# Recognizing the aromatic face of a bacterial cold shock domain

A phenylalanine lies exposed on the β-sheet of this bacterial cold shock domain-containing protein, flanked by other aromatic rings and bordered by charged side chains. A 92-residue helical minibinder is set against this surface.

Target: MASTNGTVKRLVSDKGFGFVAAADGNEYFFHQSSCAVPFDQLREGDSVTFETGQGPKGPRAENVRKSGS

Starting binder: SSLRDRLYDAIEKFEGEVETDEEFLRALIEMLEVIAEIAEGETAAEARRAIAETRRALRRAGEISERERQYYYRMGNSLAVKLLVEKPDLDD

Computed backbone of the complex, before any changes:
């Protein structure tokens, strides 16, 4: 499972989801259940590492964690 | 209820589990309709074009290819992100 670098693009904190912008130019959805760190520790603009998981509709971000952990 | 709640609920439904491509495309249309209602300018116009495109796909078939499914999923995510960036006060 390849890791991808990106940044937190948007957070919808009261619903527990967000989007990351990957270095490949794509944006990926993630739910708080897919975070490797507590969701409330993420801020927009944070550098993150994640894997693209194959969901039933297409790729989304999994195992989202701050870069350099 | 607020436009913010409608948007967030539509995003969650679009991202949620679906059983068929028809259900997926209908959830996409629902989210795009909320986006078109809230958005302004080019983002609203893009959402309206996406609605028309998605409705045509829904009418033609109950099934879409994996490539088509990924295309629609990326399109939906892109427009949701554009709206969320353009209307940041929806997150308050």

The central ring is target F19, and its neighbors are F17 and F29. Binder helix 1 covers those neighbors and forms salt bridges with target D14, K15 and R60. Helix 4 runs from the target's K57 loop across F19 to R10. All substitutions are in the binder, and each round builds on the best design so far. Structures and outcomes alike are computed, and none has been confirmed by experiment.

## Round 1: E12I/V81I/L84H

Given E12I/V81I/L84H, predicted binding drops sharply. Originally, binder E12 rests on target F17, V81 on target K9, F19 and E27, and L84 on target R10, V12 and F19. The variant has no reliable pose, so its contacts are unknown, though a polar histidine plausibly suits that largely nonpolar patch less than leucine does.

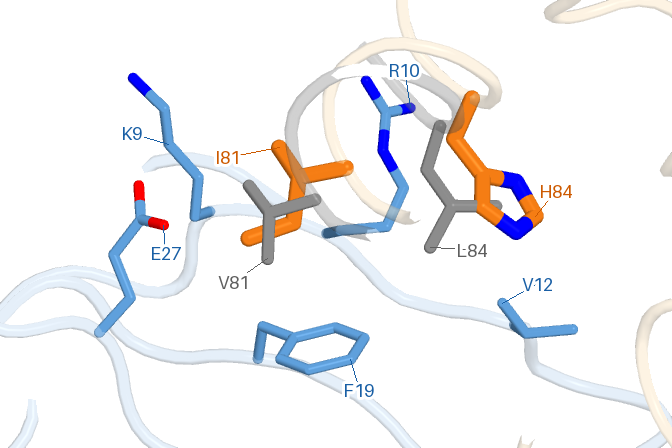
L84H and V81I near target R10, V12 and F19, with old side chains gray, new ones orange and target residues blue. Throughout, dashed lines are the polar contacts of just the one model drawn; a bond that most other predictions lack is treated as absent in the text.

## Round 2: F14N/R74Q/L84E

The model suggests that F14N/R74Q/L84E greatly diminishes binding. Binder F14 only grazes target K57, while R74 hydrogen-bonds to target N26. Again no dependable pose emerges. Placing a carboxylate against target V12 and F19 may be costly, even with R10 nearby.

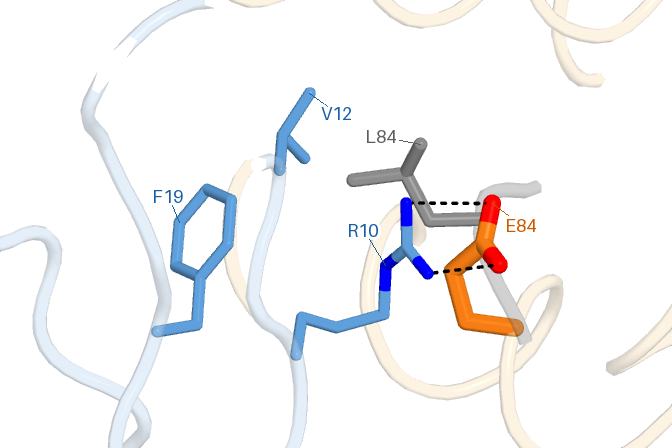
L84E beside target R10, V12 and F19.

## Round 3: Q70N/R74L

For Q70N/R74L, the computed verdict is stabilizing, and both substitutions are kept. On helix 4, Q70 merely brushes the target loop, whereas the shorter N70 hydrogen-bonds to target Q54 and lies against P59. L74 trades arginine's hydrogen bond for packing on target N26, Y28 and P59. The tyrosine and proline rings offer nonpolar surface that seems to suit leucine.

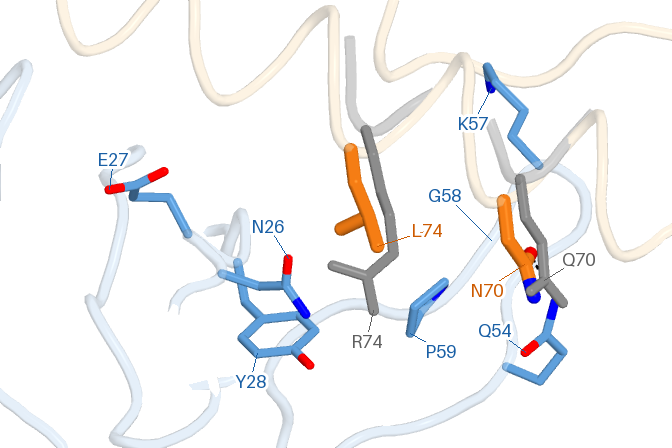
Q70N and R74L with target N26, Y28, Q54 and P59.

## Round 4: Y8L/E15D/S78E

Versus the best design so far, Y8L/E15D/S78E is predicted to bind far worse. On helix 1, L8 retains the contacts with target V12 and K15 and adds F17, while position 78 stays marginal. D15 still touches target F29 but loses the salt bridge to R60 and a backbone hydrogen bond to K57. Aspartate, one methylene shorter, probably lacks the reach.

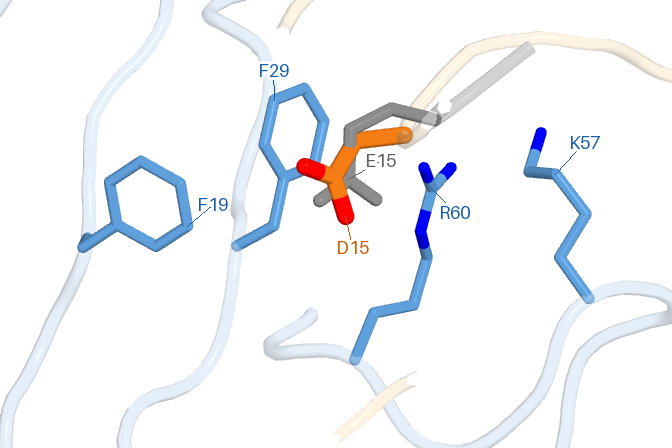
E15D near target F29, K57 and R60.

## Round 5: D5E/Y73S/S78R

Introduce D5E/Y73S/S78R and predicted binding improves, so all three carry forward. Position 5 makes no steady contact, and position 78 only skims target E27. S73 gives up tyrosine's packing on target K57, G58 and P59 and its hydrogen bond to R60. Elsewhere, binder I11 gains target F19, and binder E12 forms a salt bridge with target K15. Removing the bulky ring may let the helices settle, but the substituted residues' own contacts do not explain the gain.

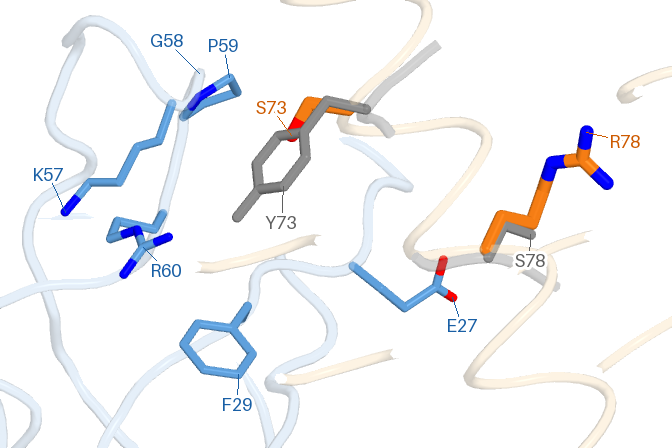
Y73S and S78R with target E27, K57, G58 and P59.

## Round 6: V18H/R69Y/S73V

With V18H/R69Y/S73V, modelled binding comes out stronger, and this becomes the best design so far. Loop position 18 stays clear of the target. R69 hydrogen-bonds to the backbone of target P56, while Y69 bonds to that of K57 and packs on K57 and G58. Glycine, lacking a side chain, leaves room for a flat ring. V73 adds a compact nonpolar contact with target P59. Either gain could contribute.

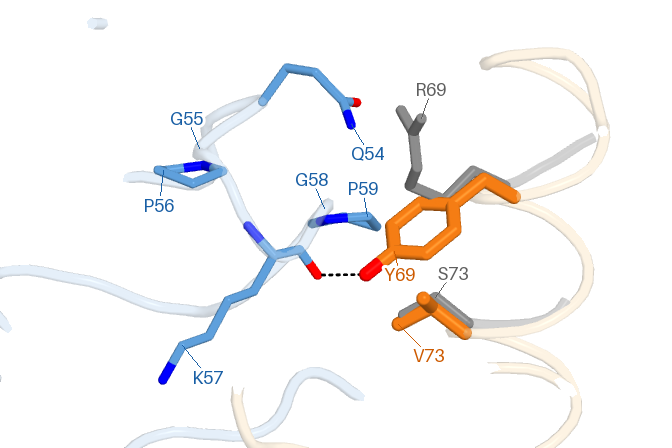
R69Y and S73V along target P56, K57, G58 and P59.

## Round 7: E15H/N70Q/V73Y

Given E15H/N70Q/V73Y, computed binding falls steeply. H15 touches target F19 and F29 but loses both the salt bridge and the backbone hydrogen bond to R60. Q70 loses the bond to target Q54, and Y73 packs on P59 as valine does. The missing polar links are the likeliest cost.

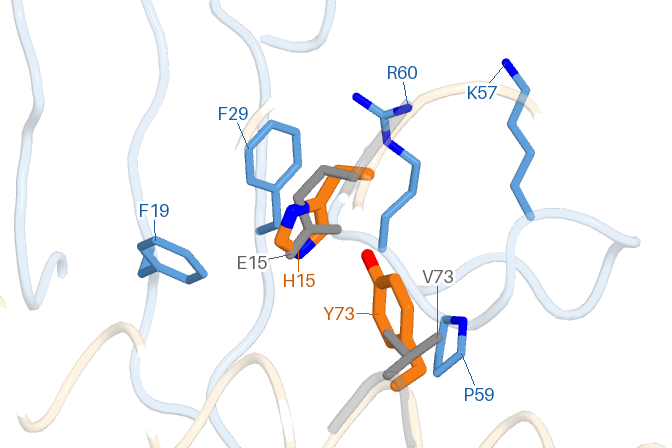
E15H and V73Y with target F19, F29, P59 and R60.

## Round 8: E15K/E66Y/N77H

According to the model, E15K/E66Y/N77H likely weakens binding severely. Beforehand, binder E66 leans on target Q54, and N77 packs on target F19 while hydrogen-bonding to the backbone of E27. The variant's pose is too uncertain to read, although lysine at 15 would put a positive charge beside target R60.

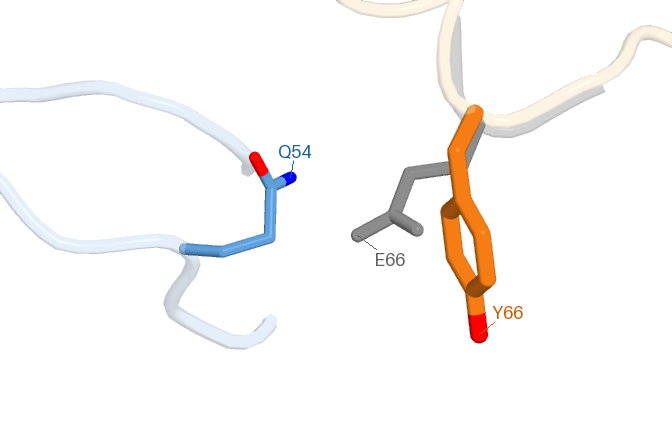
E66Y near target Q54, with the variant laid onto the earlier design's pose.

## Round 9: E12Y/E15H/V81Y

The predicted verdict on E12Y/E15H/V81Y is strongly destabilizing. Y12 reaches target F17 and H31 but gives up the K15 salt bridge. H15 keeps the backbone bond to target R60 without the charge pairing. Y81 loses valine's contact with target F19. The added rings apparently cannot make up for these losses.

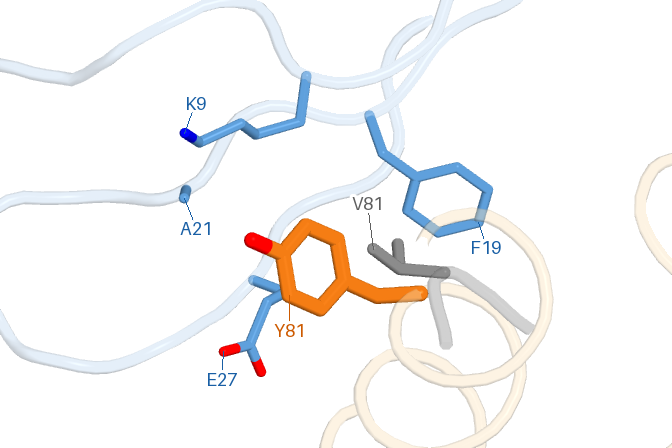
V81Y with target K9, F19, A21 and E27.

## Round 10: E12L/L74I

Compared with the best design so far, E12L/L74I is expected to bind about equally well, and it is not adopted. I74 covers the same target N26, Y28 and P59 as leucine. L12 loses the salt bridge to target K15 but packs on K15, F17 and F29. The extra nonpolar contact may offset the lost charge pair.

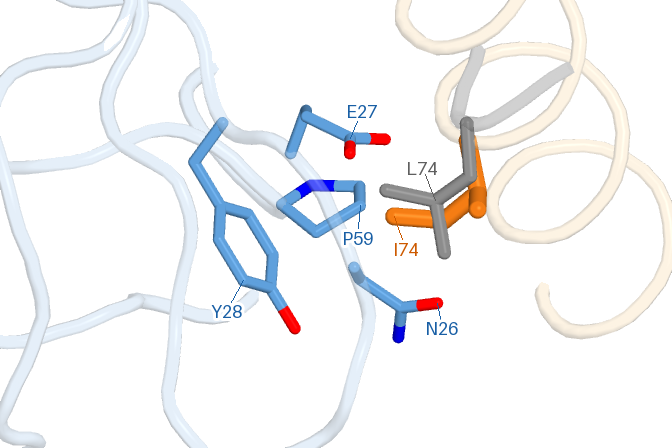
L74I against target N26, Y28 and P59.

## Round 11: Y69L/V73A/L84V

Introduce Y69L/V73A/L84V and the model shows a large decline in binding. L69 loses tyrosine's hold on the target loop, while A73 still touches target P59. V84 stays against target R10 but loses F19 and the backbone bond to R10. Binder E15 also loses its salt bridge. The smaller side chains appear to loosen both ends of helix 4's contact.

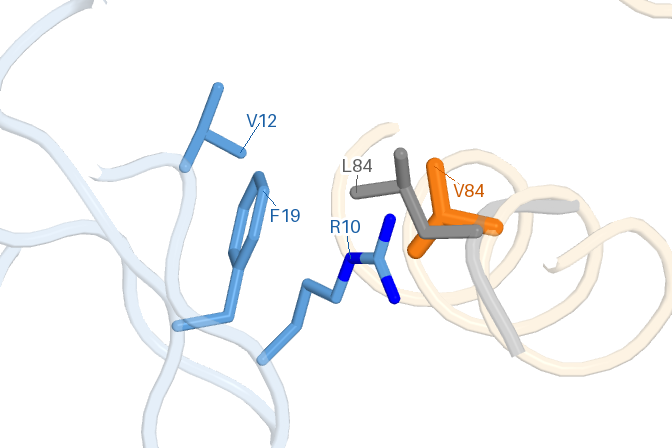
L84V beside target R10, V12 and F19.

## Round 12: A80M/V81L

With A80M/V81L, predicted binding is much weaker. M80 packs on target F19, which alanine hardly reaches, and L81 adds target R10 to valine's contacts. On helix 1, however, I11 leaves target F19, D9 loses its salt bridge to target K15, and E12 stops packing on that lysine. Extra bulk on helix 4 may push its neighbor out of place.

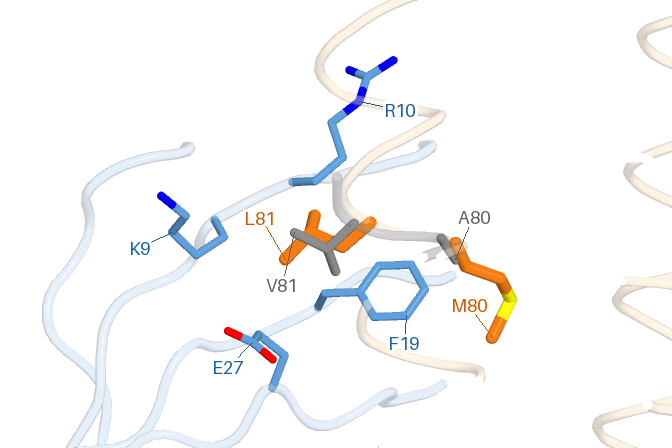
V81L and A80M with target K9, R10, F19 and E27.

## Round 13: Y8M/E17R/N77R

Given Y8M/E17R/N77R, expected binding drops markedly. Binder M8 and R17 keep their predecessors' contacts, though R17 brings like charge to target K57. R77 extends to target Y28 and F29, exchanging the backbone bond to E27 for one to P59. Binder E12 and E15 both lose their salt bridges, perhaps because the long, positive arginine intrudes near helix 1.

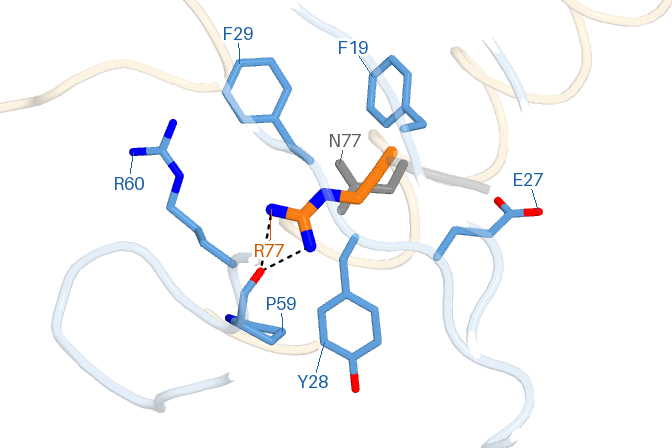
N77R among target F19, E27, Y28, F29 and P59.

## Round 14: N77K/V81W/L84Q

The model indicates that N77K/V81W/L84Q sharply reduces binding. All three original residues lie on target F19, and the replacements bring charge, bulk and polarity, respectively, to that ring. With no trustworthy pose, their effects cannot be separated.

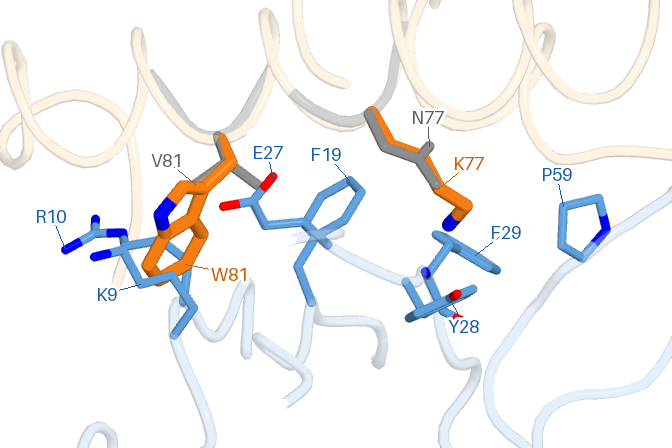
N77K and V81W near target K9, F19 and E27, with the variant laid onto the earlier design's pose.

## Round 15: R4V/E15K/G16E

For R4V/E15K/G16E, the modelled verdict is destabilizing. V4 loses arginine's salt bridge to target D14, and position 16 remains marginal. K15 of the binder still lies on target F29 but forms neither bond to R60. The loss of complementary charges along helix 1 is a reasonable explanation.

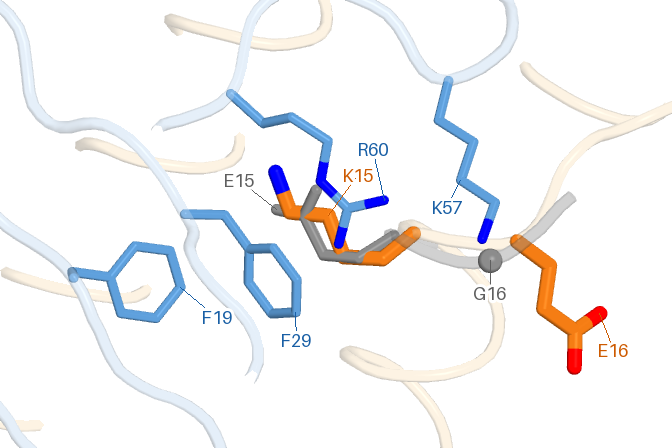
E15K and G16E with target F29, K57 and R60.

## Round 16: E66D/N70Q/L74Q

Versus the best design so far, E66D/N70Q/L74Q is predicted to bind worse. D66 no longer reaches target Q54. Q70 loses the hydrogen bond to Q54 and only brushes P59, while Q74 keeps target N26 but leaves Y28 and P59. Together these changes undo the contacts gained in round 3, which probably accounts for the decline.

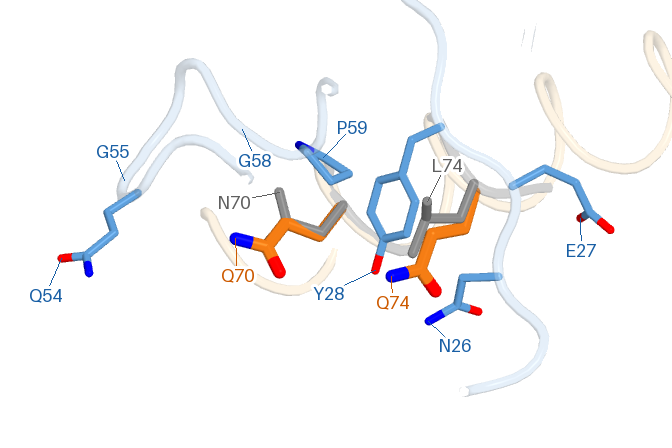
L74Q and N70Q with target N26, Y28, Q54 and P59.

## The final design

The best design overall comes from round 6 and carries D5E/V18H/R69Y/Q70N/Y73V/R74L/S78R. Its interface is modelled with confidence, and its predicted binding is far better than that of the starting binder.

Final binder: SSLRERLYDAIEKFEGEHETDEEFLRALIEMLEVIAEIAEGETAAEARRAIAETRRALRRAGEISEREYNYYVLMGNRLAVKLLVEKPDLDD

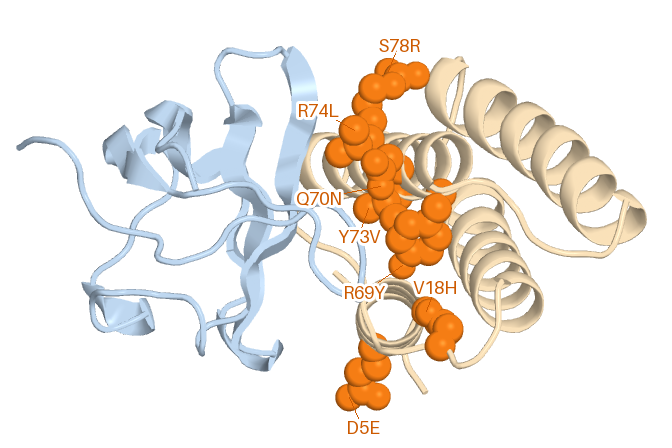
The final complex, with the target pale blue, the binder pale orange and side chains that differ from the start as orange spheres.

## What the target asks of a binder

Because substitutions arrive in groups, preferences at single positions remain inferences. Over target F19, the predictions favor a close fit from binder I11, N77, V81 and L84: modest aliphatic side chains, plus a small amide that bonds to the backbone of target E27.

On helix 1, they favor glutamate at 15, which has both the charge and the length to pair with target R60. Binder R4 and D9 complement target D14 and K15, while position 12 appears to accept glutamate or leucine.

Along the target loop, the favored binder residues are tyrosine at 69 against K57 and G58, asparagine at 70 for Q54, compact valine at 73 on P59, and leucine or isoleucine at 74 on Y28 and P59.

The predictions argue against losing glutamate at 15, adding bulk at 77 or 81, and making 84 smaller or polar. An extra contact seems to be worth little when it displaces the packing and salt bridges around it.